# Designing a nanobody against a YCII-related protein

The target is a YCII-related domain-containing protein from Sordariomycetes.

Target sequence: MPGQNDFLVQIPDQENALQKRMANIGAHLAHNKPLLEQGTLILSGPTLTRHPDTPAEGLSITGSVLILRTGTEEEVRRMLAKDPLAKVGVWNMDRVTVTPYRCGLWRPY

Starting nanobody, numbered sequentially along the chain: DVQLVESGGGSVQAGGSLRLSCAASGRDSYRYISAWFRQAPGKEREFVVAIQRSDGITSYADSVKGRFTISVDNAKDTVYLQMNSLKPEDTAVYYCAALTESLRRFILELYWGLGTQVTVSS

Backbone model:
Amino acid sequence: MPGQNDFLVQIPDQENALQKRMANIGAHLAHNKPLLEQGTLILSGPTLTRHPDTPAEGLSITGSVLILRTGTEEEVRRMLAKDPLAKVGVWNMDRVTVTPYRCGLWRPY
Amino acid sequence: DVQLVESGGGSVQAGGSLRLSCAASGRDSYRYISAWFRQAPGKEREFVVAIQRSDGITSYADSVKGRFTISVDNAKDTVYLQMNSLKPEDTAVYYCAALTESLRRFILELYWGLGTQVTVSS
């Protein structure tokens, strides 16, 4: 466990982010796939205004949640800044929260 | 899994029109956002348009606003791109994409079609 810690990250989107998010979602996934494979990214997904009652209602995306495994909050923030969604202004980087985290229970996929 | 198949590409003179179709298959998933991208030789893939399937809210790249229109036929699970007033710089391989959720895994994934060529000559 040399300097490895989990951090829960919550990042709201900027307003009217749909175009930028869709334009950069491919780059975002490509950026994060190797992080997921090497165990640095534990999970990632969008946050919503509400859960849809049916799939046809769709997703009202408001931002992202991630769990990152690294050494420090400073390292987390540097990693986030390199993400395409941060670089193009989909993520509101002024409102990122980074919370030390420990996994208690989880359900394997 | 989801498969996306584009059709409707081809060659057209500048000022002409084409309509692309993107048919989706894969009954174990839902498509939340549908989009079109394009890639010219030697260039990076670029965003063209997206539509939120639930409410029809659209976002267009500035280069295509007023000329291109995205639409959806939910009964056929098909997404369309109407391209009018085509210009030589619209020449590219056009890809449809969908942000989907697998019902079996409950995971959001971005799927891509194989692309269809659009060529606009002067």

All structures and binding effects here are model predictions, so experiments could show something different.

## Round 1: Tyr30Arg

Binder Tyr30, in CDR1, rests against target Pro55. What happens when it becomes arginine?

Result: Predicted affinity falls sharply, and the nanobody has no reliable docking position. Proline offers a nonpolar ring, which probably makes a poor partner for a long, charged side chain.

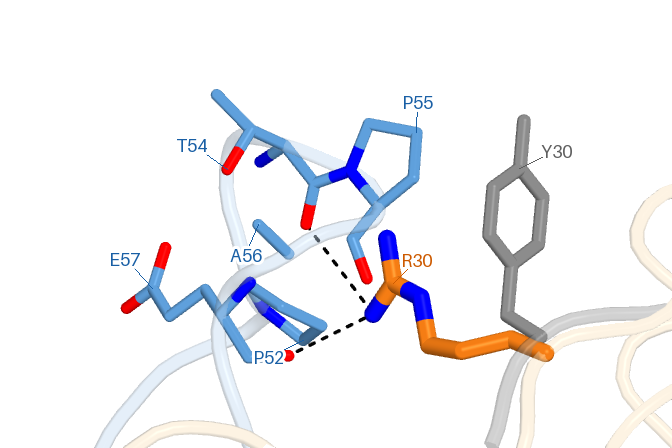
Tyr30Arg near target Thr54, Pro55 and Ala56, with the old side chain gray, the new one orange and target residues blue. Dashes in these pictures mark polar contacts in a single prediction; the discussion ignores those that don't recur across predictions.

## Round 2: Ile57Phe

Binder Ile57, in CDR2, only grazes target Leu18. How does phenylalanine fare there?

Result: Predicted affinity is essentially unchanged, and Ile57 stays. The ring finds no lasting contact with the target, so its extra hydrophobic surface seems to go unused.

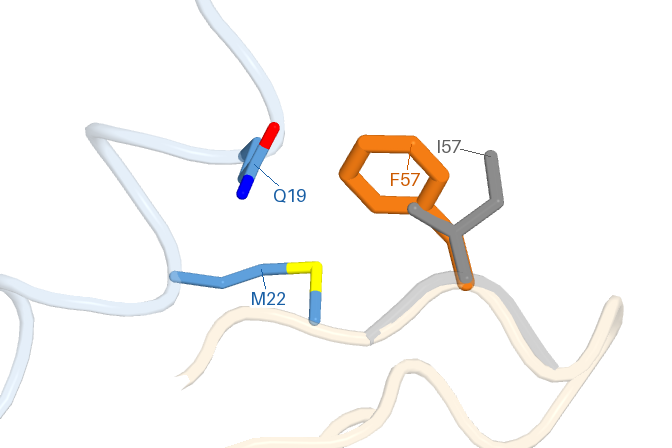
Ile57Phe near target Gln19 and Met22, with the old binder overlaid on the new pose.

## Round 3: Leu110Met

In CDR3, binder Leu110 lies against Ile25 and Leu29 on a target helix. What does methionine do in its place?

Result: The variant is a poorer predicted binder, with an uncertain pose. Both side chains are hydrophobic, but leucine's compact, branched shape may fit this patch better than a flexible, unbranched chain.

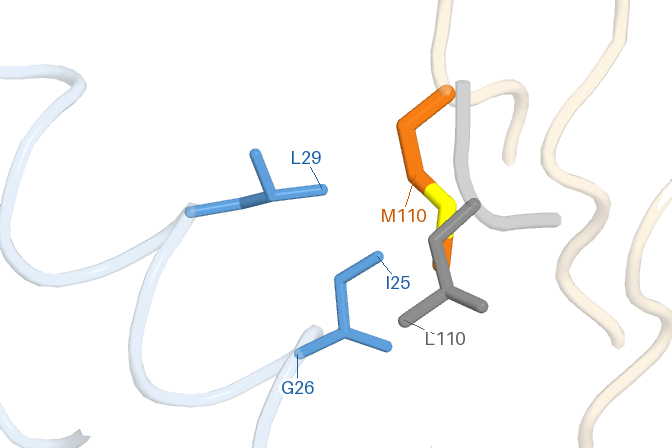
Leu110Met beside target Ile25, Gly26 and Leu29.

## Round 4: Tyr30Leu, Tyr32Lys, Ala50Asn

Binder Tyr30 touches target Pro55, while Tyr32, also in CDR1, covers target Pro55, Gly58 and Leu59. Ala50 in CDR2 meets target Met22. What follows from changing all three?

Result: Predicted affinity falls, and no clear pose emerges. Lysine and asparagine bring charge and polarity to largely nonpolar contacts, a plausible cost, though the three effects cannot be separated.

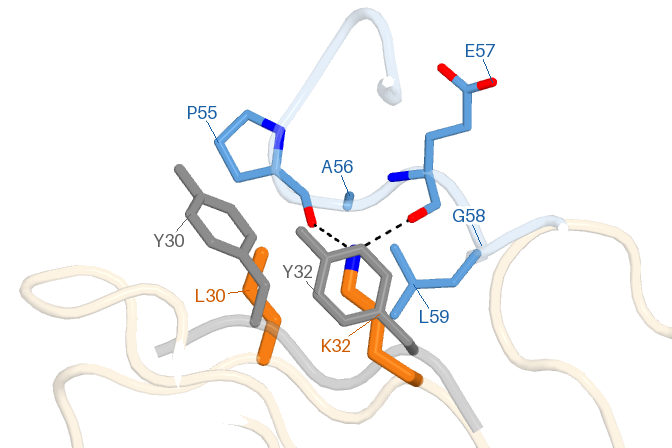
Tyr32Lys and Tyr30Leu beside target Pro55, Gly58 and Leu59.

## Round 5: Leu108Asp

Binder Leu108, in CDR3, nestles against target Pro46 on a strand and Leu59 on a loop. How does aspartate compare?

Result: It makes a poorer predicted binder that cannot be placed with confidence. Aspartate likely gives up the hydrophobic packing and holds a charge where nothing compensates for the loss of water.

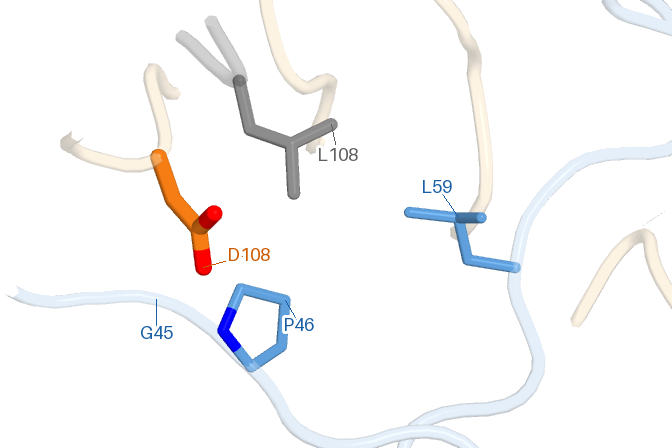
Leu108Asp next to target Gly45, Pro46 and Leu59.

## Round 6: Tyr30Ser, Arg31Ile, Arg53Met

Binder Tyr30 leans on target Pro55, whereas Arg31 in CDR1 and Arg53 in CDR2 have no persistent target contact. What does replacing them together do?

Result: Predicted affinity rises, and this becomes the working design. Ser30 still meets target Pro55, while Ile31 and Met53 make no stable contact. Elsewhere, the backbone of binder Thr58 gains a hydrogen bond to target Gln19, and binder Ser59 reaches target Met22. The loops may settle better against the helix, but no single mutation can be credited.

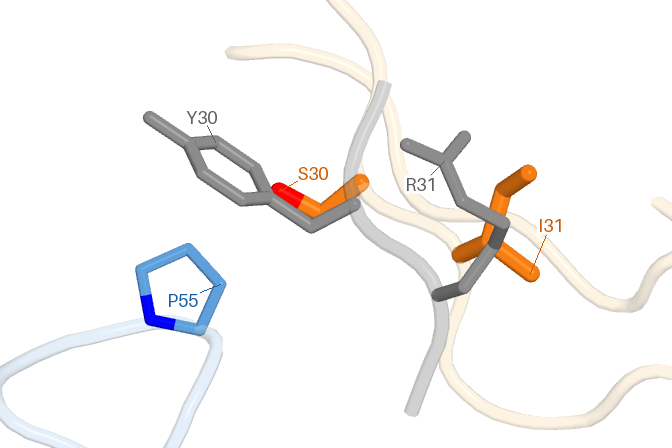
Tyr30Ser and Arg31Ile near target Pro55.

## Round 7: Ser54Gly, Phe106Gly, Leu108Ile

In the working design, Ser54 in CDR2 brushes target Ala56, Glu57 and Gly58. In CDR3, Phe106 skims target Tyr109, and Leu108 contacts target Pro46 and Leu59. What comes of two glycines and an isoleucine?

Result: Predicted affinity drops as the pose shifts. Gly54 forms a backbone-to-backbone hydrogen bond with target Ala56, but Gly106 makes no lasting contact and Ile108 keeps only Pro46. Binder Ser59 also loses its hydrogen bond to target Gln19 and its contact with Met22. These losses apparently outweigh the new bond.

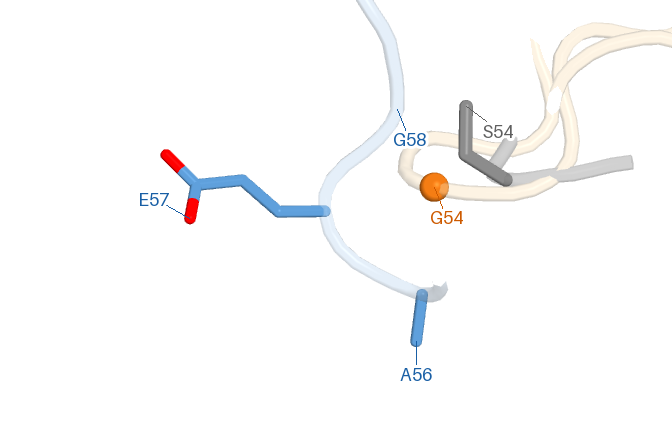
Ser54Gly beside target Ala56, Glu57 and Gly58.

## Round 8: Gln52Trp, Ser54Phe, Leu110Met

Binder Gln52, in CDR2, sits against target Leu18. Ser54 lightly touches target Ala56 to Gly58, and Leu110 meets target Leu29. How does the design respond to two aromatic rings and a methionine?

Result: It is a much poorer predicted binder, without a dependable pose. Leu110Met was already unfavorable alone, and the rings may add crowding around CDR2.

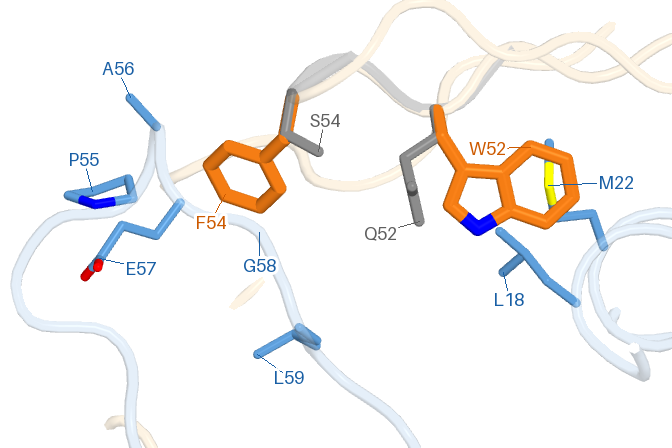
Gln52Trp and Ser54Phe near target Leu18, Met22 and Pro55 to Leu59, with the variant overlaid on the earlier pose.

## Round 9: Arg104Met

Binder Arg104, in CDR3, has no sustained contact with the target. What is the effect of methionine here?

Result: The variant is a better predicted binder and takes over as the working design. Met104 makes no sustained contact either, so contacts do not explain the gain. An indirect effect on loop shape or overall charge is possible.

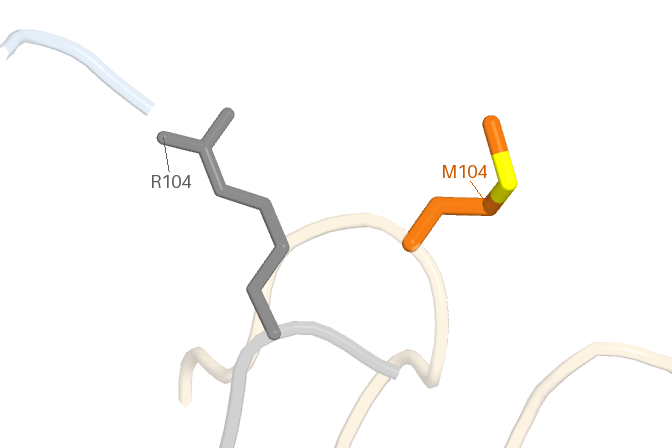
Arg104Met, with the old binder overlaid on the new pose and no target residue close enough to draw.

## Round 10: Tyr32Arg, Ser59Asp, Ile107Leu

Binder Tyr32 spans target Pro55, Gly58 and Leu59. Ser59 in CDR2 touches target Gln19 and hydrogen-bonds to its backbone, and Ile107 in CDR3 lies on target Tyr109. What do these three mutations bring?

Result: Predicted affinity falls steeply, leaving the docking uncertain. Arginine removes an aromatic ring, and aspartate cannot donate a hydrogen bond as serine's hydroxyl can. Either could matter, as could the altered branching at binder position 107.

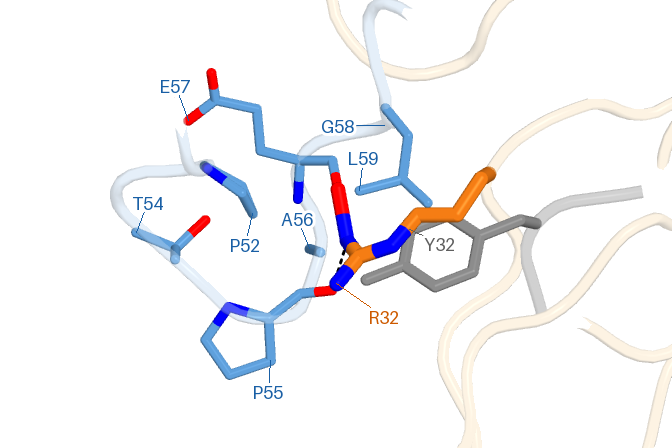
Tyr32Arg near target Pro55, Gly58 and Leu59.

## Round 11: Ser30Asp, Ser54Asp, Leu108His

Binder Ser30 meets target Pro55, Ser54 grazes target Ala56 to Gly58, and Leu108 contacts target Pro46 and Leu59. What happens with two aspartates and a histidine?

Result: A far poorer predicted binder emerges, with no settled pose. The aspartates may be repelled by target Glu57, and histidine brings polarity to a hydrophobic contact. Their individual shares are unknown.

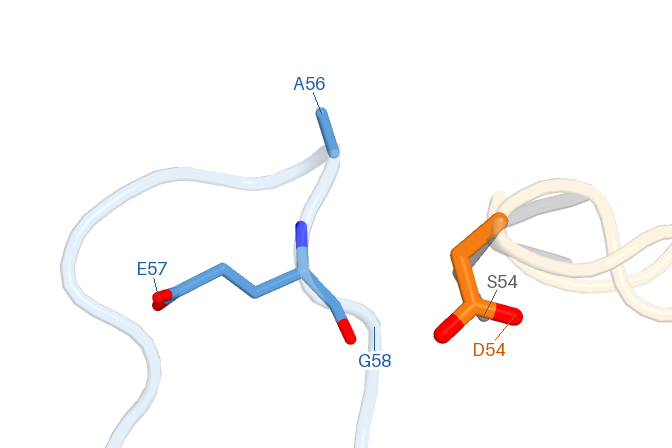
Ser54Asp beside target Ala56, Glu57 and Gly58, with the variant overlaid on the earlier pose.

## Round 12: Ser30Tyr, Ser54Gly, Ile107Arg

Binder Ser30 touches target Pro55, Ser54 skims target Ala56 to Gly58, and Ile107 rests on target Tyr109. What if the original tyrosine returns alongside glycine and arginine?

Result: Predicted affinity falls a long way, although all three positions keep their partners. The losses lie elsewhere: binder Ile57 leaves target Leu18, and binder Thr58 and Ser59 lose their hydrogen bonds to target Gln19. This suggests that CDR2's hold on the helix is sensitive to changes at a distance.

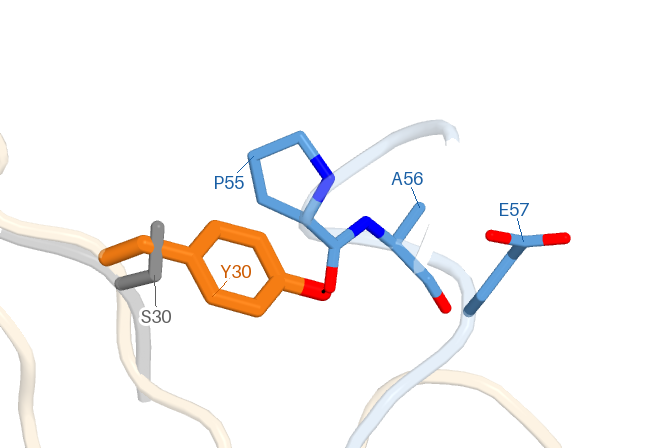
Ser30Tyr near target Pro55, Ala56 and Glu57.

## Round 13: Tyr32Gln, Ile51Pro, Ser54Gly

Binder Tyr32 covers target Pro55, Gly58 and Leu59. In CDR2, Ile51 just reaches target Met22, and Ser54 brushes target Ala56 to Gly58. How does this combination fare?

Result: The design is a much poorer predicted binder and has no trustworthy pose. Glutamine lacks tyrosine's broad face, while proline and glycine may disturb the CDR2 backbone. Any of them could be responsible.

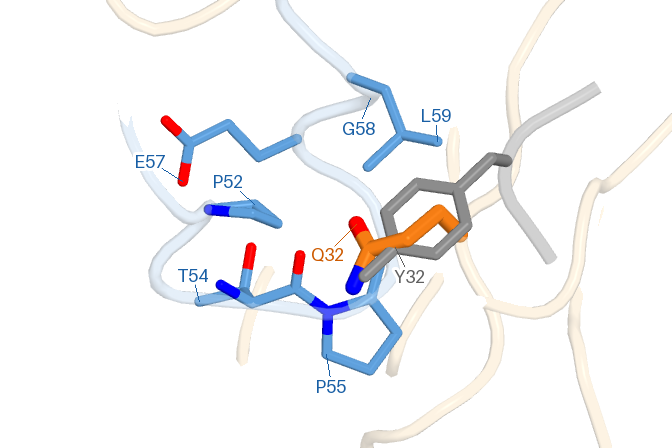
Tyr32Gln near target Pro55, Gly58 and Leu59.

## Round 14: Ser54Gly

Binder Ser54 makes only glancing contact with target Ala56, Glu57 and Gly58. What does glycine do on its own?

Result: Predicted affinity falls sharply, and the pose becomes uncertain. Such light contacts hardly explain this, so serine may help hold CDR2 in a shape that flexible glycine loosens. The mutation could also have contributed in rounds 7, 12 and 13.

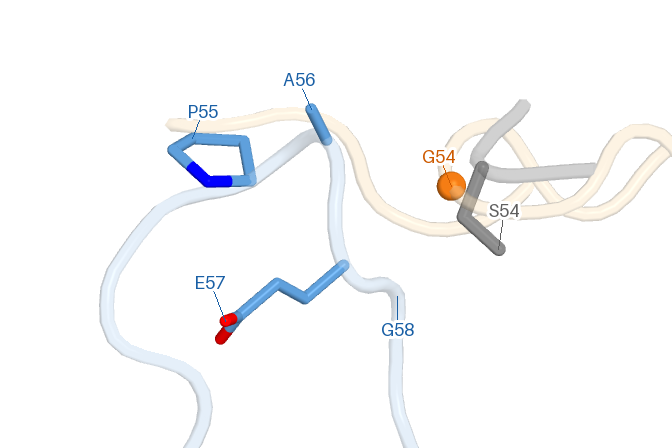
Ser54Gly beside target Pro55 to Gly58.

## Round 15: Ala50Gly, Leu99Tyr

Binder Ala50 sits against target Met22, and Leu99 in CDR3 against target Ile25. What follows when one shrinks and the other grows?

Result: Predicted affinity rises, and both mutations join the working design. Gly50 only grazes Met22, while Tyr99 keeps the Ile25 contact. Binder Ile33 now meets target Met22 as binder Gln52 leaves it, and binder Arg105 gains contact with target Tyr109. The pair may let the helix seat more snugly, though neither mutation is tested alone.

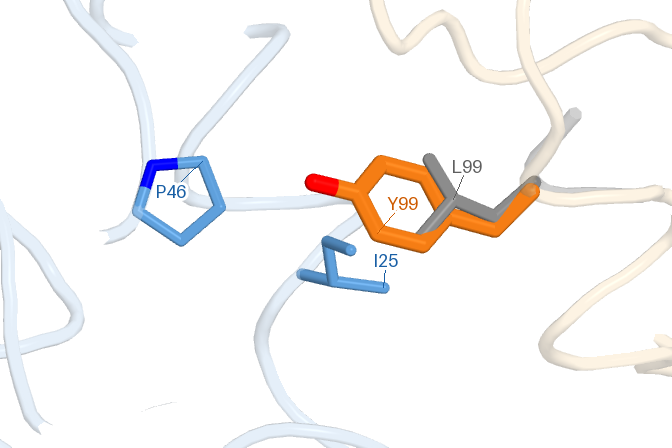
Leu99Tyr beside target Ile25 and Pro46.

## Round 16: Tyr32Asn, Ser59Met

Binder Tyr32 lies across target Pro55, Gly58 and Leu59. Ser59 touches target Gln19 and Met22 and hydrogen-bonds to the Gln19 backbone. How do asparagine and methionine compare?

Result: They make a far poorer predicted binder, for which no clear pose is found. Losing the ring, the hydroxyl or both probably weakens the interface, and methionine may also crowd the helix.

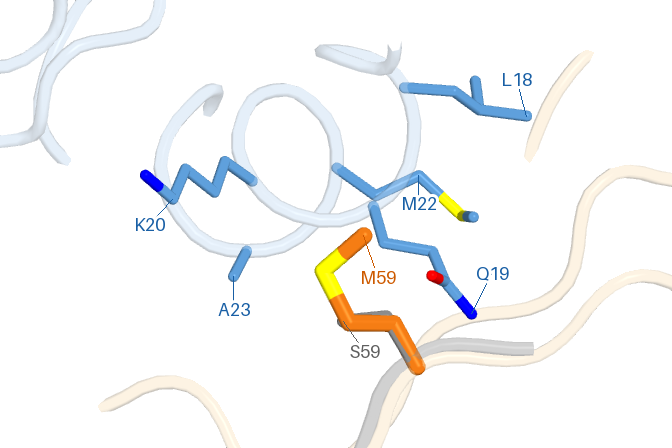
Ser59Met near target Leu18, Gln19 and Met22, with the variant overlaid on the earlier pose.

## Round 17: Tyr32Leu, Gln52Trp, Ser59Asn

Binder Tyr32 contacts target Pro55, Gly58 and Leu59, and Gln52 meets target Leu18. Ser59 touches target Met22 and hydrogen-bonds to the Gln19 backbone. What does changing all three do?

Result: Predicted affinity drops steeply, and the nanobody docks differently. Leu32 has no stable contact, and Trp52 lies on target Leu59. Asn59 meets target Gly58 and Leu59, hydrogen-bonding to the latter's backbone. These new contacts seem a poor substitute for the original hold on the helix.

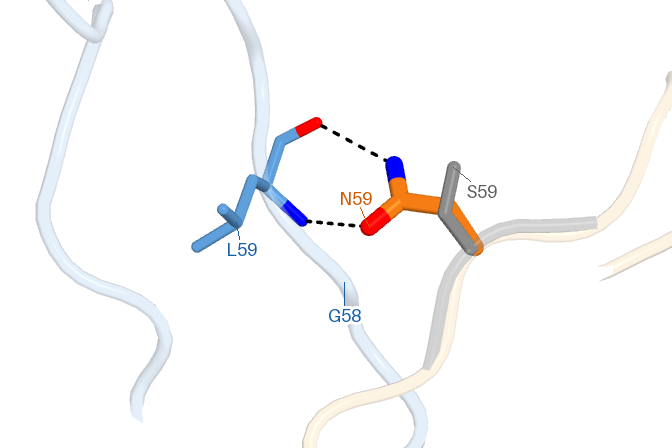
Ser59Asn beside target Gly58 and Leu59, with the old binder overlaid on the new pose.

## Round 18: Gln52Val

Binder Gln52 rests against target Leu18. What happens with a shorter, nonpolar valine?

Result: The variant is a much poorer predicted binder. Val52 contacts both target Leu18 and Met22, yet binder Arg105 and Ile107 lose target Tyr109. The local packing may tilt the nanobody at the expense of CDR3.

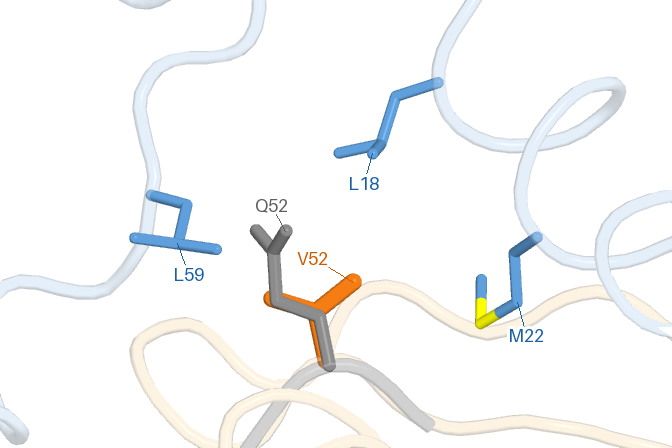
Gln52Val near target Leu18, Met22 and Leu59.

## What does this target want from a binder?

The best design is the working design from round 15, carrying Tyr30Ser, Arg31Ile, Ala50Gly, Arg53Met, Leu99Tyr and Arg104Met. It is a far better predicted binder than the starting nanobody, and its interface is modelled with confidence.

Final sequence: DVQLVESGGGSVQAGGSLRLSCAASGRDSSIYISAWFRQAPGKEREFVVGIQMSDGITSYADSVKGRFTISVDNAKDTVYLQMNSLKPEDTAVYYCAAYTESLMRFILELYWGLGTQVTVSS

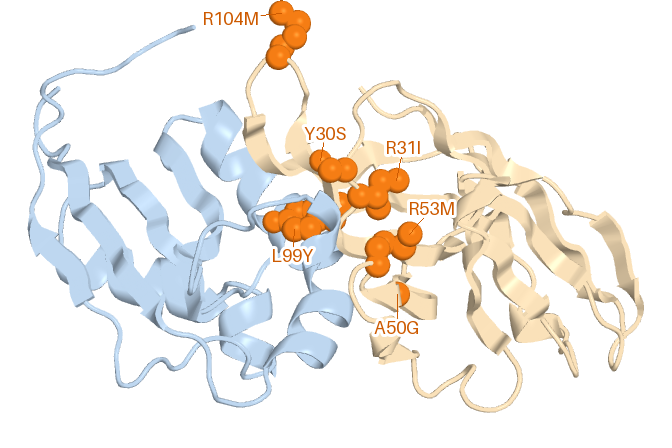
The final complex, with the target pale blue, the binder pale orange and side chains that differ from the start as orange spheres.

The predictions favor hydrophobic cover along the target helix from Leu18 to Leu29. Binder Ile33 and framework Phe47 meet target Met22, framework Phe37 meets Gly26, Tyr99 meets Ile25, and Leu110 meets Leu29. At the start of that helix, binder Gln52 and Ile57 contact target Leu18, while the Thr58 backbone and the small Ser59 hydrogen-bond to target Gln19.

Beyond the helix, they favor binder Leu108 against target Pro46 and Leu59, Arg105 and Ile107 against target Tyr109, and a small Ser30 with an aromatic Tyr32 at target Pro55. Every variant replacing Tyr32 or Ser59 has lower predicted affinity, though each carries other mutations too.

Single mutations argue against arginine at binder position 30, valine at 52, glycine at 54, aspartate at 108 and methionine at 110. Removing arginines that make no contact accompanies two predicted gains, for unclear reasons. Overall, the predictions favor keeping charge off the nonpolar patches and preserving the CDR2 and CDR3 contacts together, since a new contact in one place can come with losses in another.